The target was small ribosomal subunit protein bS20 from Omnitrophica bacterium.

Target sequence: MPIKKSALKRMRSDKVRHQSNLSIKNDIKTRVKNLKGLILEKKADQARSALRDVISRLNKAAQKRVMHKNKASRTISRLTKAVSKSGTA

Starting nanobody (VHH), numbered sequentially along the chain: QVQLVESGGGLVQAGGSLRLSCAASRSISGIVIMGWYRQAPGKQRELVADITYDGSTYYADSVKGRFTIARDNAKNTAYLQMNSLKPEDTAVYYCNALSNSPEYGYLWGQGTQVTVSS

Modelled complex:
């Protein structure tokens, strides 16, 4: 039986949403890795700027349900504390 | 519902001082960063200063040594002391708060005008 027009539209929408979610997750992963590197290199000013961007993206991902909100909240808290401690050394 | 309430803007002569305040309308947990952005006419909004809940501060190079940010966590309030003001500091200053909770995740104030006359 041929795929109905409404079913085909739903399939394209699901693919676009899946690709968007992967892009968001990969972007966050990359930015968190970069932030952790800046912390390890003791580049406090650059780490601070990167932290604000990561927090915004983690909260947006949780709002879109790309990531569970509890994971986003814990990650934000841990990264903020790490950046704060690196600035007080 | 949480709102950011800003105060302290106004008109001041070059070399003068102003102190901005920004308070959350009620106590909430999870605000990890508070700070200010500013936007001059025809320019992009830029981060001026922020402070983490642990007290770590950041300043843009253009304001280092002149501006001081502080935070009262019990009141969910941030303060920006602006000294040695210059005409190029003229802008609308927007308070911002970032939370580790998506419900409150990204809060903005409505802005307060700061005008520095030469």
């Amino acid at each position: 039986m041929p795929i109905k027009k409404s079913a085909l539209k739903r399939m394209r929408s699901d693919k676009v949403r899946h690709q968007s979610n992967l892009s968001i997750k990969n972007d966050i992963k990359t930015r968190v890795k970069n932030l952790k590197g800046l912390i390890l290199e003791k580049k406090a000013d650059q780490a601070r700027s990167a932290l604000r961007d990561v927090i915004s993206r983690l909260n947006k991902a949780a709002q879109k349900r790309v990531m569970h909100k509890n994971k986003a909240s814990r990650t934000i808290s841990r990264l903020t504390k790490a950046v704060s401690k690196s600035g007080t050394a | 519902q949480v709102q950011l309430v800003e105060s302290g803007g106004g008109l001041v002569q070059a070399g003068g001082s102003l102190r901005l305040s920004c308070a959350a309308s009620r106590s909430i947990s999870g605000i990890v960063i508070m700070g200010w952005y500013r936007q001059a006419p025809g320019k992009q909004r830029e981060l001026v200063a922020d402070i983490t809940y642990d007290g770590s501060t950041y300043y843009a190079d253009s304001v280092k040594g002149r501006f001081t940010i502080a935070r009262d966590n019990a009141k969910n309030t941030a303060y920006l002391q602006m000294n040695s003001l210059k005409p190029e500091d003229t802008a609308v200053y927007y308070c911002n708060a970032l939370s580790n909770s998506p419900e409150y995740g990204y809060l903005w104030g409505q802005g307060t005008q700061v005008t520095v006359s030469s």

All structures and changes in binding described here were computational predictions, and none was checked by experiment.

The first variant changed Thr57 to Glu in CDR2 and Tyr106 to Asp in CDR3, and predicted binding was improved over the starting nanobody. The Thr57 backbone had hydrogen-bonded to target Arg48, which Glu57 only grazed. Tyr106 had rested against target Ser56, whereas Asp106 had no stable partner. These contacts did not explain the gain, although added negative charge may have suited this basic target. The variant became the current lead.

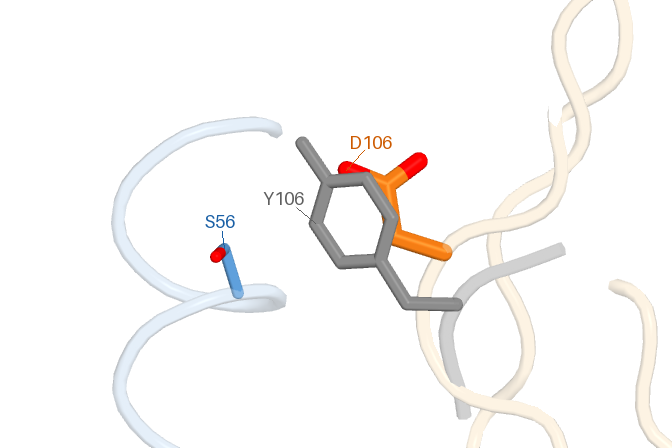
Tyr106 to Asp beside target Ser56, with the old side chain in gray, the new one in orange and the target in blue. Each close-up shows one of several predicted models, with close polar atoms joined by dashes; the description keeps to bonds found in a majority of the models.

Replacing Ile51 with Glu and Thr52 with Ile in CDR2 reduced predicted binding relative to the current lead. Position 51 hardly engaged the target in either form. Ile52 lay against target Arg48, Thr80 and Ser84 but lacked the hydrogen bond that threonine had made to Ser84. Either the missing hydroxyl or a charge at the normally inward-facing position 51 could have been responsible.

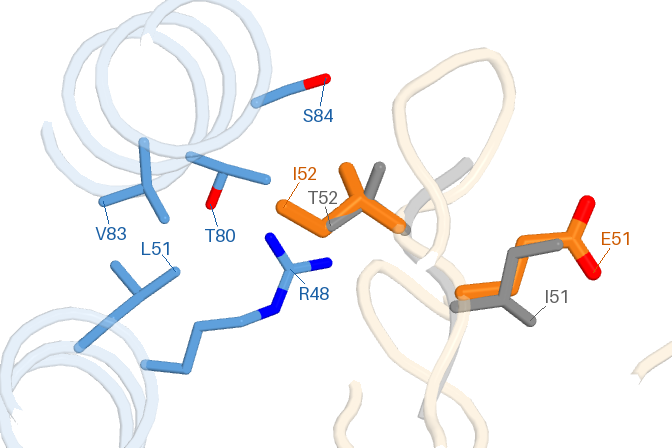
Ile51 to Glu and Thr52 to Ile, with target Arg48, Thr80 and Ser84.

With Asn100 changed to Asp in CDR3, predicted affinity fell. Aspartate kept the backbone hydrogen bond to target Ser73 and the contact with target Ile76, but lost the packing against Ser73 and the hydrogen bond to target Ser77. This uncharged patch appeared to prefer an amide, which can donate hydrogen bonds, to a similarly sized carboxylate.

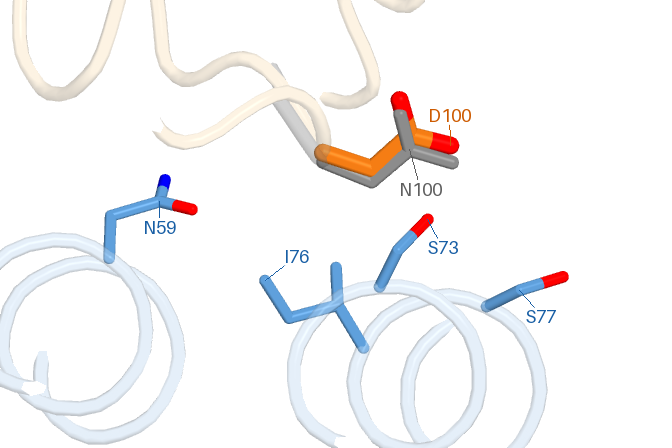
Asn100 to Asp, with target Ser73, Ile76 and Ser77.

The CDR2 pair Asp54 to Ser and Ser56 to Leu was predicted to impair binding. Ser54 hydrogen-bonded to target Ser84, which aspartate had simply touched. Leu56 reached target Val83, Ser84 and Gly87 but gave up serine's hydrogen bonds to target Arg48, a loss that the new packing may not have repaid.

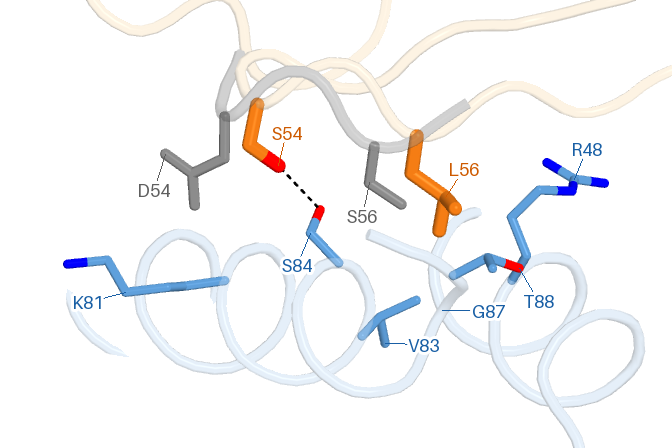
Asp54 to Ser and Ser56 to Leu, with target Arg48, Val83, Ser84 and Gly87.

Asp50 to Glu in CDR2 was combined with Leu98 to Val in CDR3, and predicted affinity rose. Asp50 had formed salt bridges with target Arg48 and Arg52; the longer glutamate kept the bridge to Arg52 and still lay against Arg48. Val98 retained leucine's contact with target Ile55 but no longer touched Arg52. Binder Tyr53 also gained packing against target Ser77 and a hydrogen bond to its backbone, while binder Ile33 loosened its contacts. Both replacements were carried forward in the current lead.

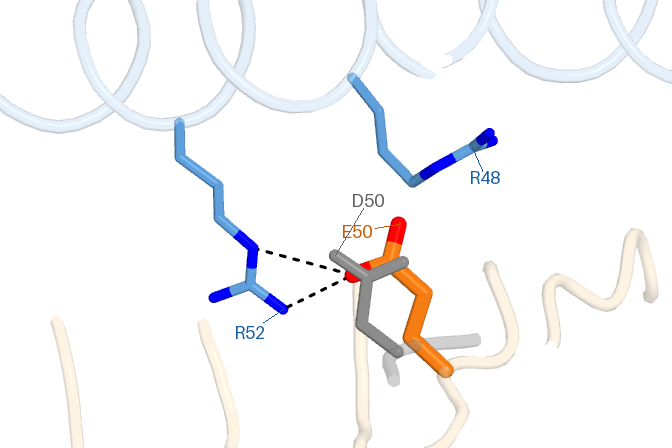
Asp50 to Glu, with target Arg48 and Arg52.

Changing Val98 to Tyr greatly reduced predicted binding. The ring touched target Arg52 as well as Ile55, and binder Asn96 lost its hydrogen bond to that arginine. Although new hydrogen bonds formed elsewhere in CDR3, the added bulk probably disturbed the polar contacts around target Arg52.

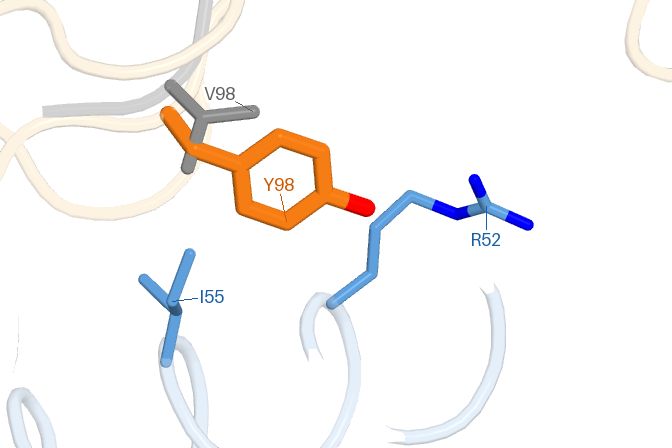
Val98 to Tyr, with target Arg52 and Ile55.

When Pro102 in CDR3 was changed to Val, predicted affinity fell sharply. Proline had sat against target Asn59, Ala62 and Gln63, whereas valine touched Ala62 and Lys69. Binder Val32 also parted from target Ile76, and binder Tyr53 from target Ser77, suggesting that the branched residue altered the loop and the seating of the wider interface.

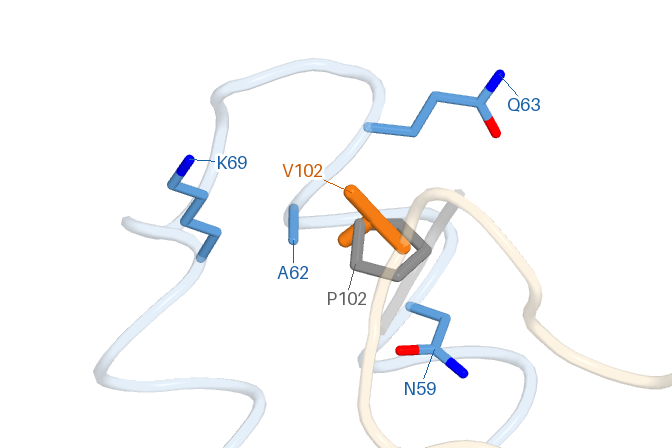
Pro102 to Val, with target Asn59, Ala62, Gln63 and Lys69.

A variant returning Glu50 to Asp and changing Tyr53 to Asp showed reduced predicted binding. Asp50 recovered the salt bridge to target Arg48. Asp53, however, only brushed target Thr80, where tyrosine had covered both Thr80 and Ser77 and bonded to the Ser77 backbone. Loss of the ring was a plausible cause, but the two effects were not separated.

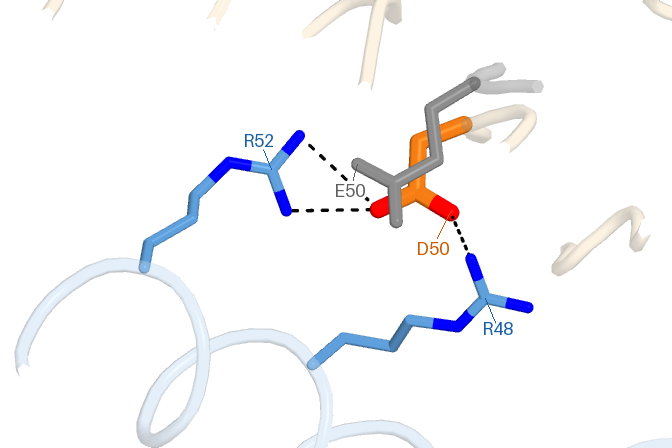
Glu50 to Asp, with target Arg48 and Arg52.

Together, Ser56 to Thr and Asn100 to Ser were predicted to impair binding severely. In the current lead, binder Ser56 hydrogen-bonded to target Ser84, and binder Asn100 to target Ser73 and Ser77. The variant could not be placed reliably on the target, so no new contacts were available to explain the result.

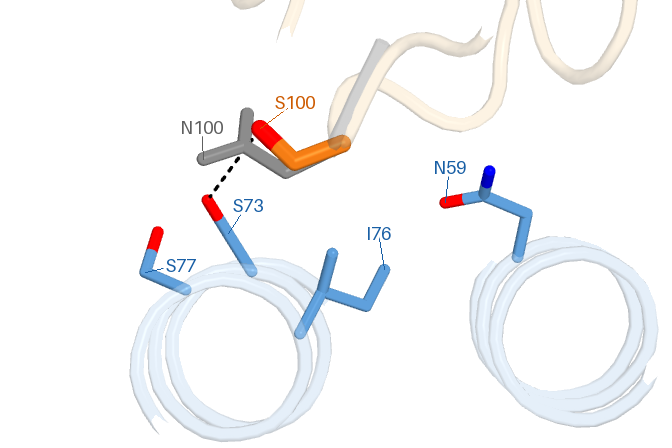
Asn100 to Ser, with target Ser73, Ile76 and Ser77.

Asp54 to Met with Pro102 to Gly left predicted binding essentially unchanged. Methionine exchanged a hydrogen bond to target Ser84 for packing against target Lys81 and Ser84. Glycine made the opposite trade, replacing proline's packing with backbone hydrogen bonds to target Asn59 and Gln63. Gains and losses may have balanced, and the current lead was retained.

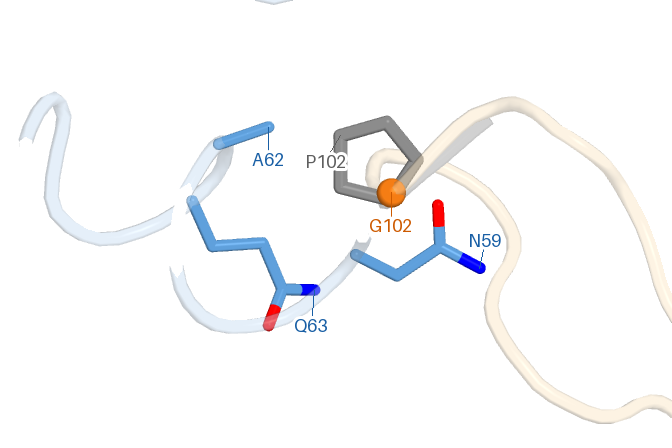
Pro102 to Gly, with target Asn59, Ala62 and Gln63.

After Tyr53 was changed to Pro and Ser56 to Leu, predicted affinity fell steeply. Proline kept none of tyrosine's contacts with target Ser77 and Thr80, and neighboring binder Thr52 also withdrew from Thr80. Leu56 touched target Ser84 and Gly87 without serine's hydrogen bond. Removing the ring while constraining the backbone may have pulled CDR2 off the helix, though leucine could have contributed.

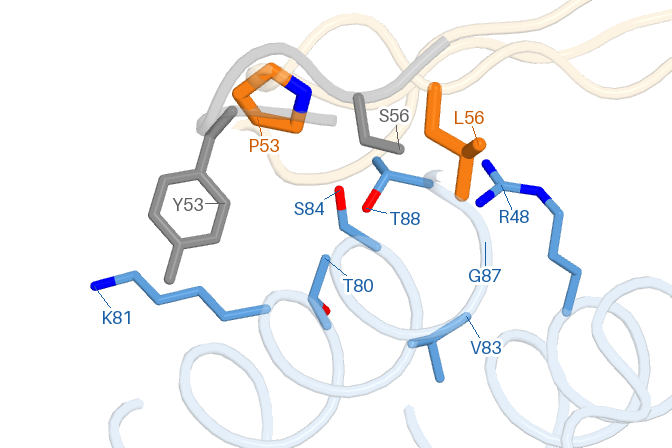
Tyr53 to Pro and Ser56 to Leu, with target Thr80, Ser84 and Gly87.

Reverting Val98 to Leu on its own strongly reduced predicted binding. Leucine leaned on target Arg52 instead of Ile55, and binder Ser56 lost its hydrogen bond to target Ser84. Valine therefore mattered, at least alongside Glu50. As with tyrosine, a larger side chain seemed to intrude on the arginine.

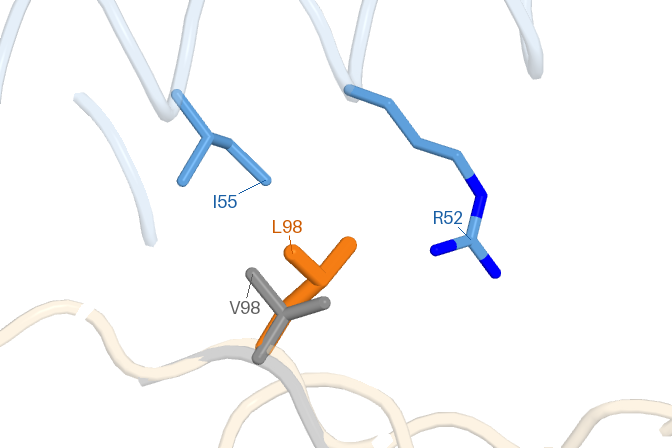
Val98 to Leu, with target Arg52 and Ile55.

For Glu50 to Gln combined with Pro102 to Tyr, the prediction was a large fall in affinity. Neutral glutamine lost the salt bridge to target Arg52 and scarcely reached target Arg48. Tyr102 kept proline's partners and added target Lys69 and a backbone hydrogen bond to target Asn59, but binder Val32 lost touch with target Ile76. The missing charge may have been costly even though binder Asp106 now paired with Arg52; an effect of tyrosine could not be excluded.

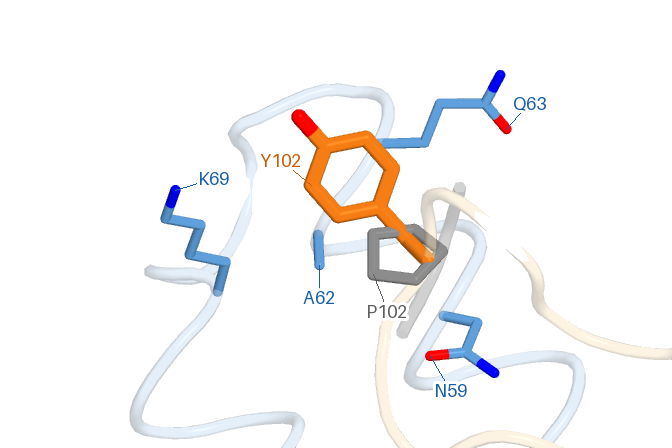
Pro102 to Tyr, with target Asn59, Ala62, Gln63 and Lys69.

The CDR3 replacement Asn96 to Lys was predicted to impair binding. Asparagine had hydrogen-bonded to target Arg52, whereas lysine found no lasting partner, and the bond from binder Tyr37 to the same arginine disappeared. A long, positive side chain was probably unwelcome beside another positive charge.

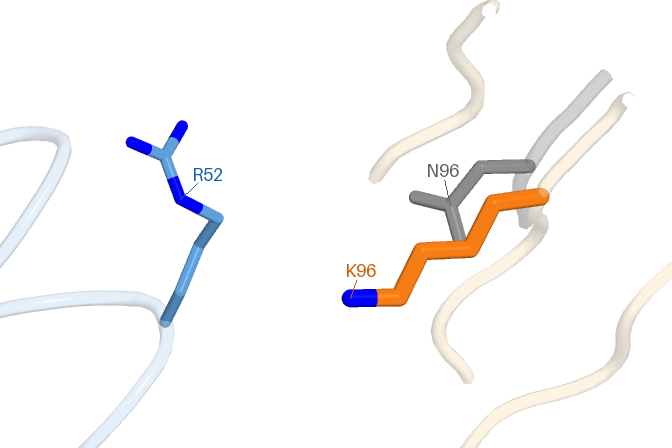
Asn96 to Lys, with target Arg52.

With Ser56 changed to Gly in CDR2, predicted binding was improved. Glycine gave up serine's hydrogen bond to target Ser84 and made only glancing contact there, while binder Asp54 gained packing against target Lys81. The contacts explained little of the gain, but a small, flexible residue may have let the turn settle more comfortably. This variant became the current lead.

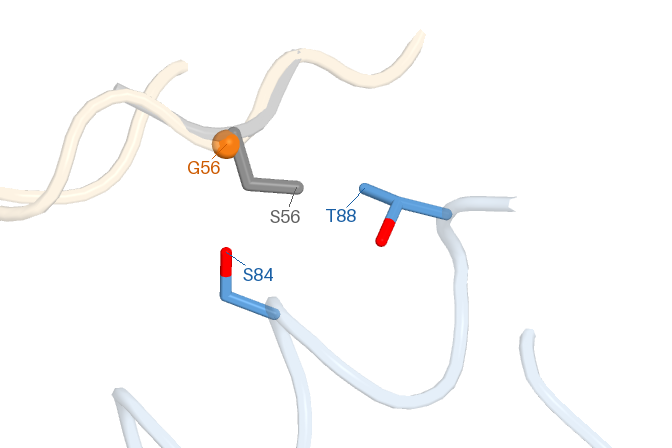
Ser56 to Gly, with target Ser84 and Thr88.

Ile33 to Thr in CDR1, paired with Asp54 to Gln, greatly reduced predicted binding. The nanobody adopted a different pose. Ile33 had lightly touched target Leu51, Arg52, Ile55 and Thr80, but Thr33 lay against target Ser73 and hydrogen-bonded to Ser77. Position 54 moved from target Lys81 and Ser84 to Lys69 and Ser73. Isoleucine may have helped to orient the binder, although neither replacement was tested alone.

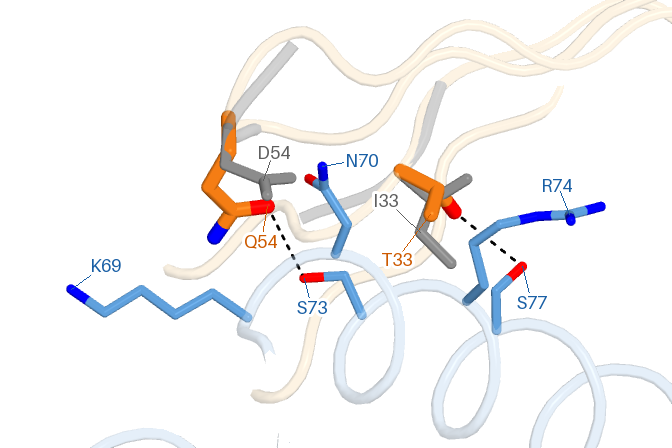
Ile33 to Thr and Asp54 to Gln, with the old binder laid onto the new pose near target Lys69, Ser73 and Ser77.

When Ile33 alone was changed to Asp, predicted affinity fell markedly. No dependable pose emerged, so aspartate's contacts were unknown. Isoleucine had faced a partly nonpolar surface that included target Leu51 and Ile55, where burying a carboxylate would probably have been costly despite the nearby target Arg52.

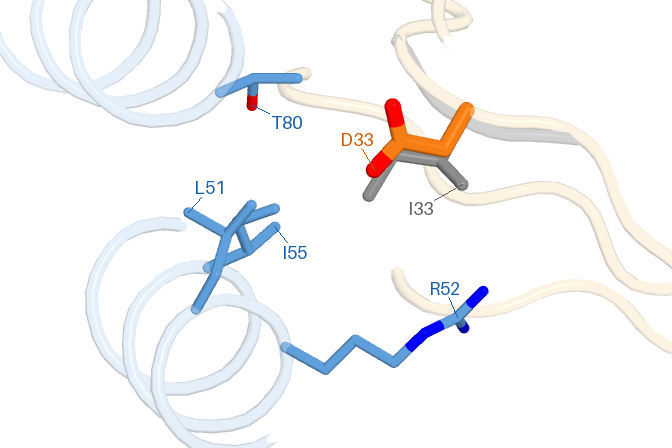
Ile33 to Asp, laid onto the earlier design's pose, with target Leu51, Arg52, Ile55 and Thr80.

Glu50 to Trp together with Asn100 to Gln was predicted to impair binding greatly. The pose shifted, and Trp50 met target Ala44, Val83 and Gly87 in place of Arg48 and Arg52. Binder Tyr37 also left Arg52 for target Asp45 and Arg48. Gln100 still touched target Ile76 and made a backbone hydrogen bond to target Asn59, but lacked asparagine's bonds to target Ser73 and Ser77. Disruption of either polar anchor could have accounted for the loss.

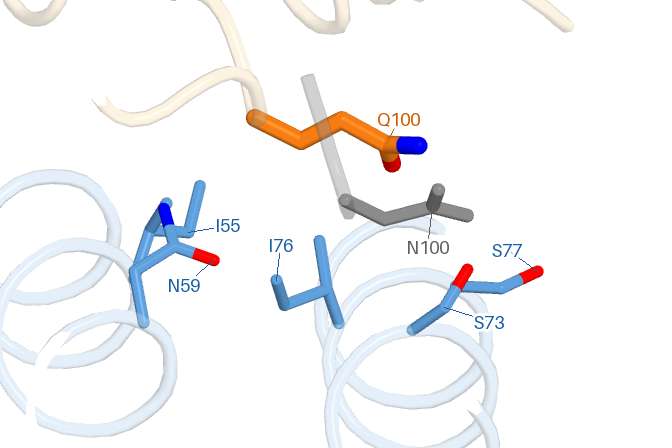
Asn100 to Gln, with target Asn59, Ser73, Ile76 and Ser77.

The best design overall carried Asp50 to Glu, Ser56 to Gly, Thr57 to Glu, Leu98 to Val and Tyr106 to Asp. Its predicted binding was greatly improved over the starting nanobody, and its interface was modelled with confidence.

Final sequence: QVQLVESGGGLVQAGGSLRLSCAASRSISGIVIMGWYRQAPGKQRELVAEITYDGGEYYADSVKGRFTIARDNAKNTAYLQMNSLKPEDTAVYYCNAVSNSPEYGDLWGQGTQVTVSS

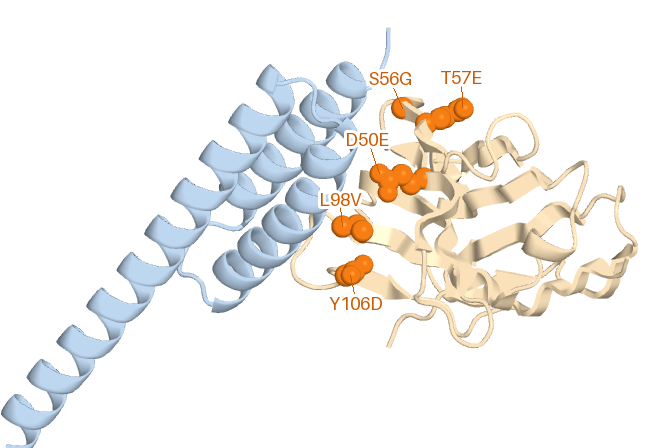
The final complex, with the target in pale blue, the binder in pale orange and side chains that differ from the start as orange spheres.

Overall, the predictions favored a binder that surrounded target Arg52 with a salt bridge from Glu50 and hydrogen bonds from Tyr37 and Asn96, while binder Leu47, Glu50 and Tyr58 lay against target Arg48. Near target Ile55, they favored a compact valine at binder position 98 and a nonpolar isoleucine at position 33. Further along that helix, the binder's Ser99 backbone bonded to target Asn59, and its Pro102 covered Asn59, Ala62 and Gln63, with glycine tolerated in one paired variant. The target helix spanning Ser73 to Ser84 was best served by the binder's Asn100 amide, Tyr53 ring and Thr52 hydroxyl, supported by Val32 and Asp54. At the binder's edges, glycine was preferred at position 56, and acidic residues at 57 and 106 helped as a pair.

The predictions argued against larger side chains at binder position 98, lysine at 96, aspartate at 33 or 100, and valine at 102. On the weaker evidence of paired replacements, they also disfavored removing the negative charge at position 50, the hydroxyl at 52 or the aromatic ring at 53.